# Side-chain chemistry at a nanobody interface with an ImmA/IrrE family metallo-endopeptidase

A site that mixes charges, exposed backbone and small side chains poses a difficult chemical problem: a binder must repay the cost of stripping water from each polar group it covers. The target here, an ImmA/IrrE family metallo-endopeptidase, presents such a surface where a helix ends and a short loop leads into a β-strand. Every structure and binding outcome below is computed, and none has been measured.

Target sequence: MPERDLRIDRRMTYGDLRRYADTLDVTVCSDRLPAGVNGVYDEQTKTIVIDRSLRYTQKRCTLVHELVHWSYFDSSCVGLASTKAETRTRRLTARTLVPGKYLDMLGSEYDGEPALIANELNVTVGVLEDYWRLVYSRSD

Starting nanobody: EVQLVESGGGLVQTGDSLRLSCAASGSIYGISALAWFRQAPGKQRELVARVLSSGRTSYADFAKVRFTISRDTAKQTVYLQMSSLRPEDTAVYYCAVFSEEGRYWGQGTQVTVSS

This is the structural model for those sequences.
């Protein structure tokens, strides 16, 4: 099968990621999705749909998440509980977007407040929490 | 409201060629892809071919050799050239546009291939 590599810099905006995705064999669009669903990836059509109502920080994190699914040829799974593929995807999303080396400094600067740290990094609190739970804890 | 209008479908015989066309009635912002899908009776709608805003094309396995997608950027028009048609290509063919504003679908054009 053709190799699907991702080269994402944590500082890429949502617009940067959309332009990057245009160079890949995947379609990205916006649409209305069911409540609680931020994005979906469909391997059969190689299409990522991002919920139209999301804030840009949410869209950024969601697009990275769906691109990771694309890179692994994952079957789409809308609104379902975490699976092995979903856990891997959350871990890789967090590792891509969260600069582990800077977390101690940001923790001190923002008195450990997750929302303030997440805002500084332009990630969702969920992605930051995924980093601590799935990336940092595994290195212990 | 933006509408997609397909044309070029019809009844043909095995081995024939057809060219489908699709034009948008207005401007669509943030287009990432133009595509053709098809749906045979009792089956799910499936991707036939797409052209990304970068110009990159991709095809379903059944279409790789026999079908060619192209676009006219000046007219917001996408084409599907179908060659060596077979009875199993019989379906309603839909034009689609994927964008930041949403996903747009045409009403479809029937392609029927007799043996």
């Amino acid at each position: 099968m053709p190799e699907r590599d991702l080269r994402i810099d944590r500082r890429m905006t949502y617009g940067d990621l959309r332009r990057y995705a245009d160079t890949l064999d995947v379609t990205v669009c916006s649409d209305r999705l069911p409540a609680g669903v931020n994005g979906v990836y469909d391997e059969q059509t190689k299409t990522i749909v991002i919920d139209r109502s999301l804030r840009y920080t949410q869209k950024r994190c969601t697009l990275v998440h769906e691109l990771v699914h694309w890179s692994y040829f994952d079957s789409s799974c809308v609104g379902l509980a975490s699976t092995k593929a979903e856990t891997r995807t959350r871990r890789l999303t967090a590792r891509t977007l969260v600069p582990g080396k800077y977390l101690d400094m940001l923790g001190s600067e923002y008195d450990g407040e997750p929302a303030l740290i997440a805002n500084e990094l332009n990630v969702t609190v969920g992605v930051l929490e995924d980093y601590w739970r799935l990336v940092y804890s595994r290195s212990d | 409201e933006v509408q997609l209008v397909e044309s070029g479908g019809g009844l043909v015989q095995t081995g024939d060629s057809l060219r489908l066309s699709c034009a948008a009635s207005g401007s669509i912002y943030g287009i990432s892809a133009l595509a053709w899908f098809r749906q045979a009776p009792g089956k799910q709608r499936e991707l036939v071919a797409r052209v990304l805003s970068s110009g990159r094309t991709s095809y379903a396995d059944f279409a790789k050799v026999r079908f060619t997608i192209s676009r006219d950027t000046a007219k917001q028009t996408v084409y599907l050239q179908m060659s060596s048609l077979r009875p199993e290509d019989t379906a309603v063919y839909y034009c689609a546009v994927f964008s930041e504003e949403g996903r747009y679908w045409g009403q479809g054009t029937q392609v029927t291939v007799s043996s």

Residues are numbered sequentially along each chain, without an antibody numbering scheme. Each step edits the running best, which is initially the starting nanobody.

## The strand face and the adjoining loop

The first step changes phenylalanine 98 to glutamate in the binder's CDR3, where the ring rests against the target's strand residues Thr27, Cys29 and Thr47. The result is far poorer predicted binding, and the edit is dropped. No reliable pose emerges, so new contacts cannot be described. A carboxylate is probably costly to bury on a patch with no positive charge to compensate it.

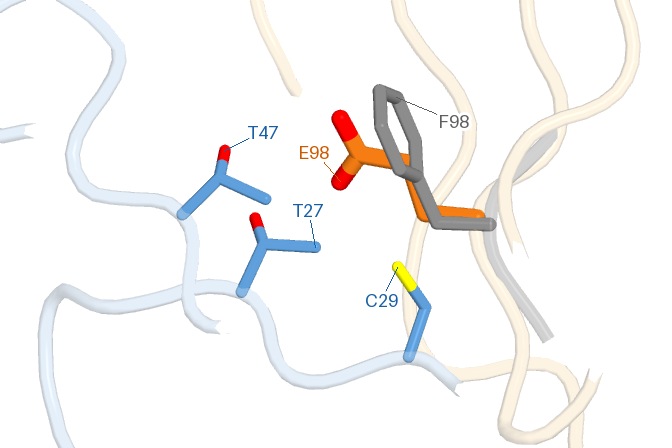
Phenylalanine 98 to glutamate, overlaid on the earlier pose beside target Thr27, Cys29 and Thr47, with the old side chain gray, the new one orange and target residues blue. Only one of the repeated predictions is pictured each time, with dashes for its possible hydrogen bonds; a bond that most other predictions lack is treated as absent in the text.

The next edit, leucine 34 to methionine, concerns a CDR1 residue with no lasting target contact. Predicted affinity is about the same, and the running best stands. Methionine makes no steady contact either. Binder Glu100 loses its hydrogen bond to target Tyr14, which suggests that this bond contributes little.

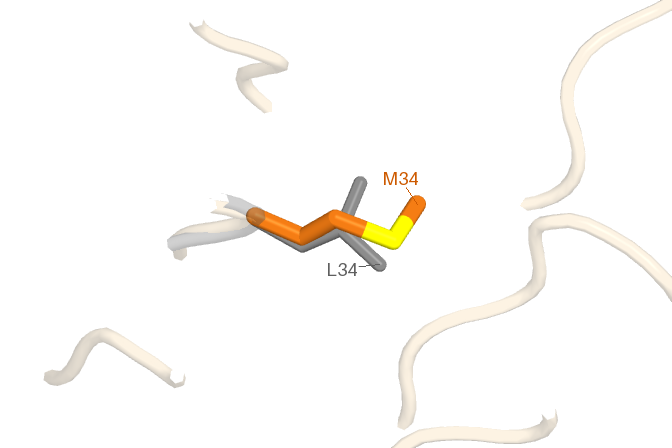
Leucine 34 to methionine, with no target residue near enough to be drawn.

In CDR2, leucine 52 to isoleucine alters a side chain that only grazes target Leu24, Asp25, Val26 and Thr27. With this edit, the complex is expected to be less stable, so leucine stays. Isoleucine packs against target Asp22, and binder Arg56 trades its packing on Asp25 for a hydrogen bond to the Thr23 backbone. Binder Ser54 loses its bond to the Asp22 backbone, and Glu100 its bond to Tyr14. Branching closer to the main chain may unsettle CDR2 without offering the target a polar partner.

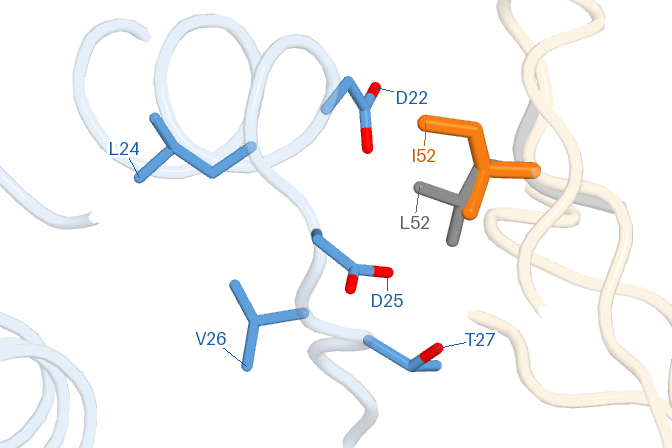
Leucine 52 to isoleucine, with target Asp22, Leu24, Asp25, Val26 and Thr27.

Phenylalanine 98 to tryptophan enlarges the binder's ring over target Thr27, Cys29 and Thr47. The modelled hold on the target is far weaker, and the edit is discarded. The variant has no dependable pose, plausibly because the indole is too bulky for this space.

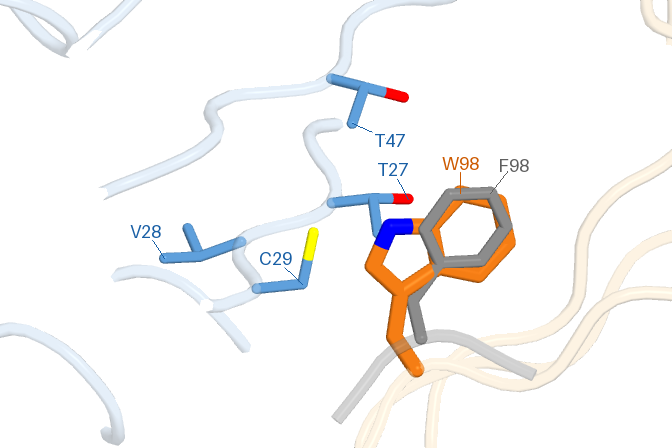
Phenylalanine 98 to tryptophan, overlaid on the earlier pose near target Thr27, Val28, Cys29 and Thr47.

Phenylalanine 98 to tyrosine adds only a hydroxyl to the ring covering that same patch. This variant is predicted to perform far worse than the running best, which is retained. Again, no convincing pose is found. Taken together, the three replacements suggest a snug, water-excluding fit that accepts neither added polarity nor added bulk.

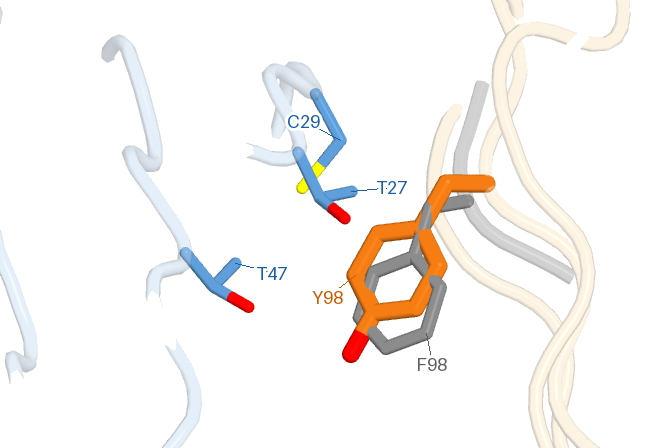
Phenylalanine 98 to tyrosine, overlaid on the earlier pose against target Thr27, Cys29 and Thr47.

## The charged flanks of the strand

The following step combines two CDR2 edits, arginine 50 to serine and serine 53 to glutamate. Binder Arg50 forms a salt bridge with target Asp25 and hydrogen bonds to Thr27 and the backbone of Thr45 and Lys46, while binder Ser53 hydrogen bonds to Asp22. Grafting both onto the running best greatly loosens its predicted grip, and neither is kept. No trustworthy pose remains. Serine probably cannot span the arginine's partners, and glutamate would bring negative charge toward Asp22, but the two effects cannot be separated.

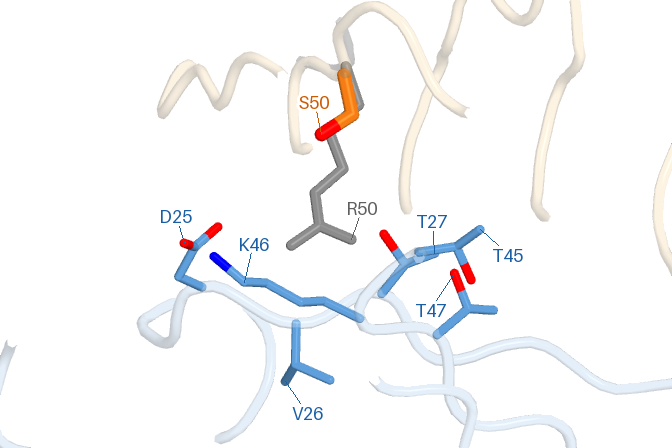
Arginine 50 to serine, overlaid on the earlier pose among target Asp25, Val26, Thr27, Thr45, Lys46 and Thr47.

Arginine 103 to lysine modifies a CDR3 residue that lies against target Cys29, Asp31 and Val49 and forms a salt bridge with Asp31. The net effect is poorer predicted binding, and the edit is set aside. Lysine preserves all of this except the Val49 contact. Elsewhere, binder Gly30 gains a backbone hydrogen bond to target Arg18 and binder Ser32 packs on Val28, but Glu100 loses its salt bridge to Arg18 and its bond to Tyr14. The cost may lie in these surrounding shifts, since keeping the charge is evidently not enough.

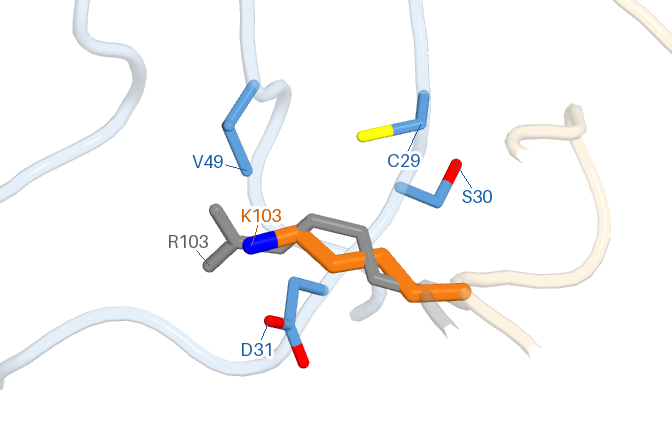
Arginine 103 to lysine, with target Cys29, Ser30, Asp31 and Val49.

Serine 32 to aspartate in CDR1 is next paired with leucine 52 to lysine in CDR2. The serine hydrogen bonds to the backbone of target Val28, and the leucine brushes the stretch from Leu24 to Thr27. Predicted affinity improves, and this variant becomes the running best.

Binder Asp32 keeps the Val28 bond and packs on Thr27 and Val28, although it sits close to the like charge of target Asp22. Binder Lys52 packs on Asp22 and donates a hydrogen bond to the Val26 backbone. The binder's Ser54 gains contacts with Asp22 and its Arg56 bonds to the Thr23 backbone, while its Arg103 stops packing on Asp31. An ammonium group should suit the carbonyls and acids at a helix end, but this step cannot assign the gain to either edit.

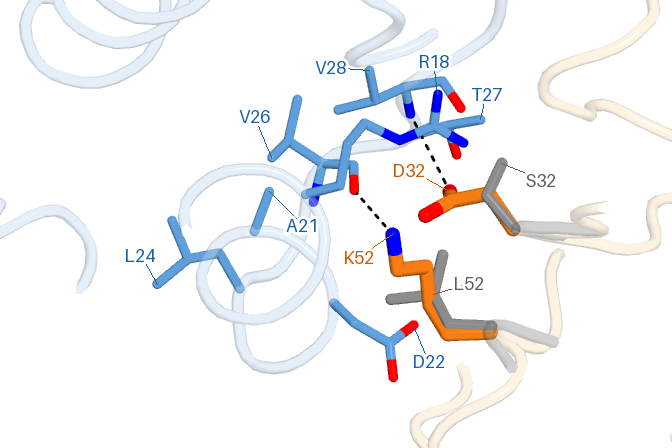
Serine 32 to aspartate and leucine 52 to lysine, with target Arg18, Ala21, Asp22, Leu24, Val26, Thr27 and Val28.

Arginine 103 to glutamine removes the charge from a binder residue that now packs on target Cys29 and pairs with Asp31. The resulting complex is expected to be more stable, and the edit is carried forward. Glutamine only skims Cys29, Asp31, Thr47 and Val49. Binder Asp32, however, leaves Asp22, Thr27 and the Val28 backbone to form a salt bridge with target Arg18, and Lys52 adds hydrogen bonds to the backbone of Ala21 and Asp22. As with lysine here, the outcome seems to follow the rest of the interface more than the Asp31 salt bridge, although the two edits are made in different backgrounds.

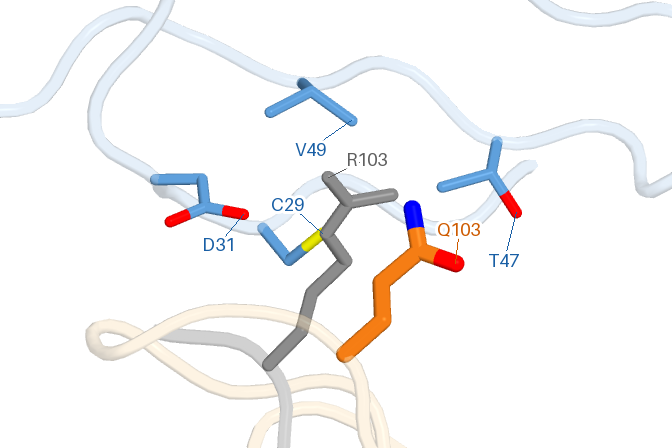
Arginine 103 to glutamine, with target Cys29, Asp31, Thr47 and Val49.

## The strand edge and the loop aspartate

Serine 99 to tyrosine falls where the main chain of CDR3 hydrogen bonds to that of target Ser30. In this variant the predicted hold is far weaker, so serine remains. No credible pose is obtained. Tyrosine has the same backbone groups, so its bulk presumably obstructs the close approach of the chains or distorts CDR3.

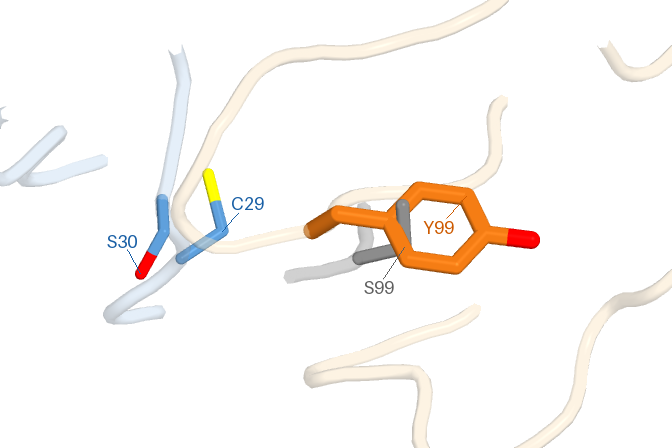
Serine 99 to tyrosine, overlaid on the earlier pose beside target Cys29 and Ser30.

Serine 58 to asparagine lengthens a CDR2 side chain that scarcely reaches target Asp25. The variant is computed to perform better than the running best and takes its place. Asparagine packs against Asp25, and binder Arg56 gains packing on Asp22. The longer, neutral amide probably fills a gap while remaining compatible with the acid.

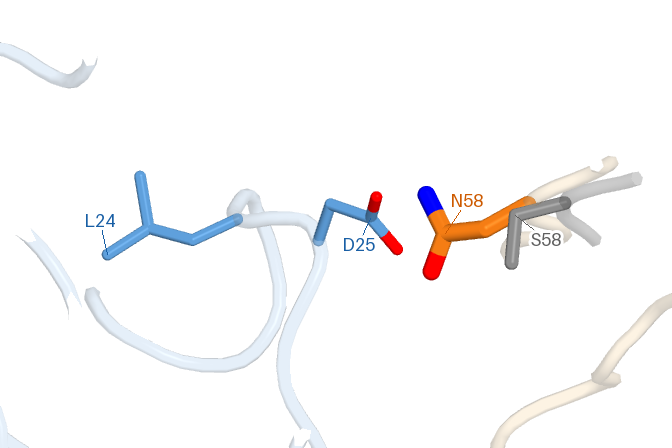
Serine 58 to asparagine, with target Leu24 and Asp25.

## The helix and its exposed carbonyls

Lysine 52 to leucine restores the binder's original residue. The lysine by now packs on target Asp22 and hydrogen bonds to the backbone of Ala21, Asp22, Leu24 and Val26. Grafting leucine back is predicted to loosen the grip severely, and lysine is retained. The variant has no reliable pose, probably because leucine cannot donate to those carbonyls. The starting design accommodates leucine, so this dependence appears to have developed alongside the other edits.

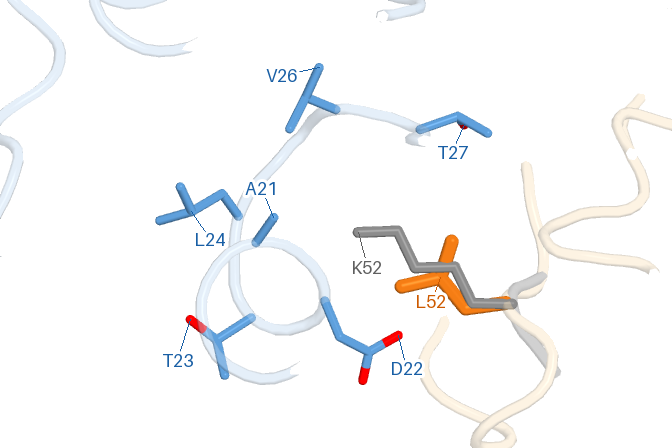
Lysine 52 to leucine, overlaid on the earlier pose near target Ala21, Asp22, Thr23, Leu24, Val26 and Thr27.

Lysine 52 to histidine offers the same target carbonyls a polar ring. The outcome is far poorer predicted binding, and the edit is rejected. No pose can be assigned with confidence. Histidine is shorter, stiffer and mostly neutral, and so is unlikely to reproduce the lysine's bonding.

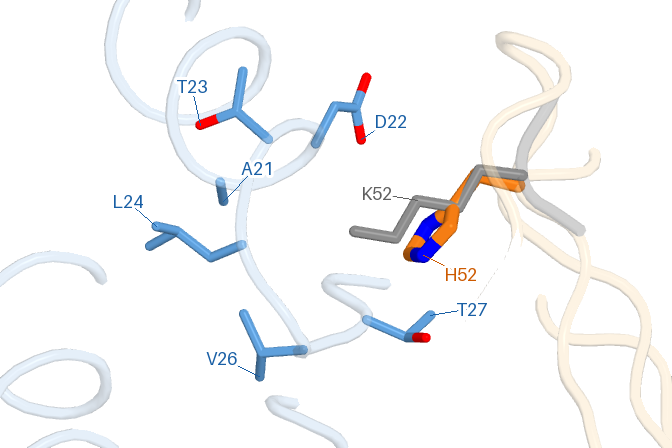
Lysine 52 to histidine, with target Ala21, Asp22, Thr23, Leu24, Val26 and Thr27.

Another step joins lysine 52 to leucine with glycine 102 to serine. The lysine engages the helix end as before, and the CDR3 glycine shares a main-chain hydrogen bond with target Ser30. Predicted affinity worsens sharply, and both edits are dropped. There is no dependable pose, but leucine alone already has that effect. Serine provides no evident rescue, and its own cost is unknown.

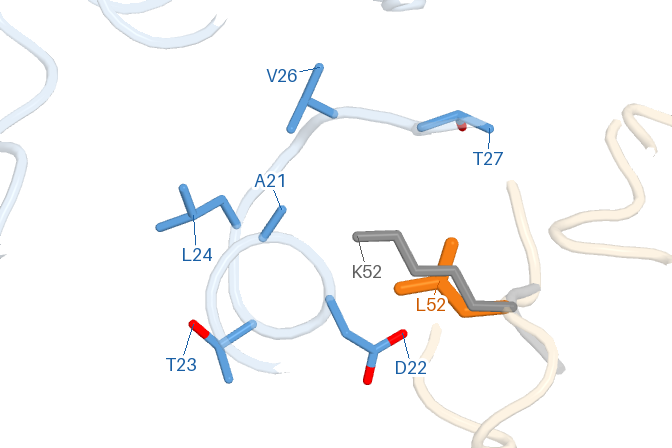
Lysine 52 to leucine, overlaid on the earlier pose, with target Ala21, Asp22, Thr23, Leu24, Val26 and Thr27.

Glutamate 100 to aspartate shortens a CDR3 side chain that forms a salt bridge with target Arg18 and a hydrogen bond to Ser30. With this edit, the complex is expected to be less stable, so glutamate stays. Aspartate makes only glancing contact with Arg18, Ser30, Asp31 and Arg52 of the target. It carries the same charge but apparently lacks the reach.

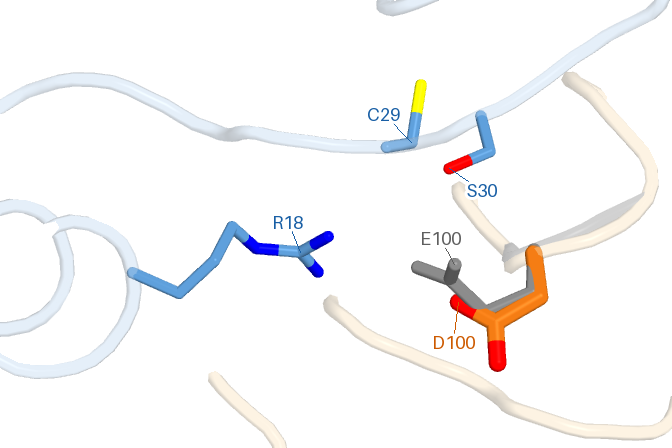
Glutamate 100 to aspartate, with target Arg18, Cys29 and Ser30.

## The interface as a whole

The best design overall carries serine 32 to aspartate, leucine 52 to lysine, serine 58 to asparagine and arginine 103 to glutamine. It is predicted to bind far better than the starting nanobody, with a confidently modelled interface.

Final nanobody: EVQLVESGGGLVQTGDSLRLSCAASGSIYGIDALAWFRQAPGKQRELVARVKSSGRTNYADFAKVRFTISRDTAKQTVYLQMSSLRPEDTAVYYCAVFSEEGQYWGQGTQVTVSS

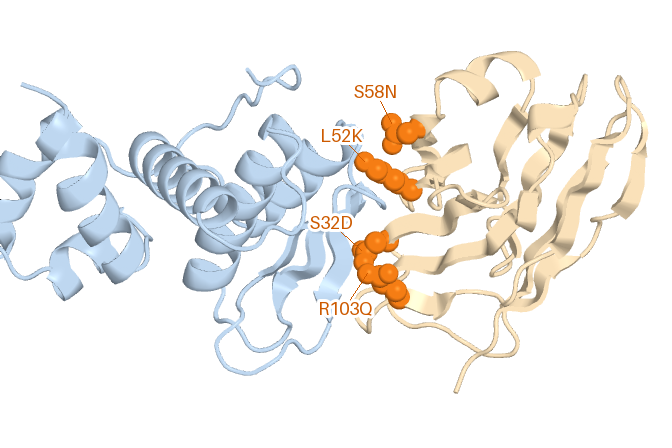
The whole final complex, with the target pale blue, the binder pale orange and the side chains that differ from the start as orange spheres.

At the target's helix end, the predictions favor a long, positively charged donor, binder Lys52, with Ser54 and Arg56 also engaging Asp22. Target Arg18 is met by the binder's acidic Asp32 and full-length Glu100. Target Asp25 pairs with binder Arg50, a residue tested only in a double edit, and takes additional packing from Asn58.

On the strand face, the predictions favor phenylalanine at binder position 98 over target Thr27, Cys29 and Thr47. The small binder residues Ser99 and Gly102 pair their backbones with target Ser30, and neutral glutamine serves at 103 without a salt bridge to Asp31. The framework's Phe37, Arg45 and Trp105 add untested contacts with target Gln44 and Thr45.

The binder changes that the predictions disfavor are added polarity or bulk at 98, a large ring at 99, a shorter acid at 100, replacement of the established Lys52 by leucine or histidine, and loss of Arg50 combined with an acid at 53. Even edits that conserve charge or size need to be judged by their effect on the neighboring contacts.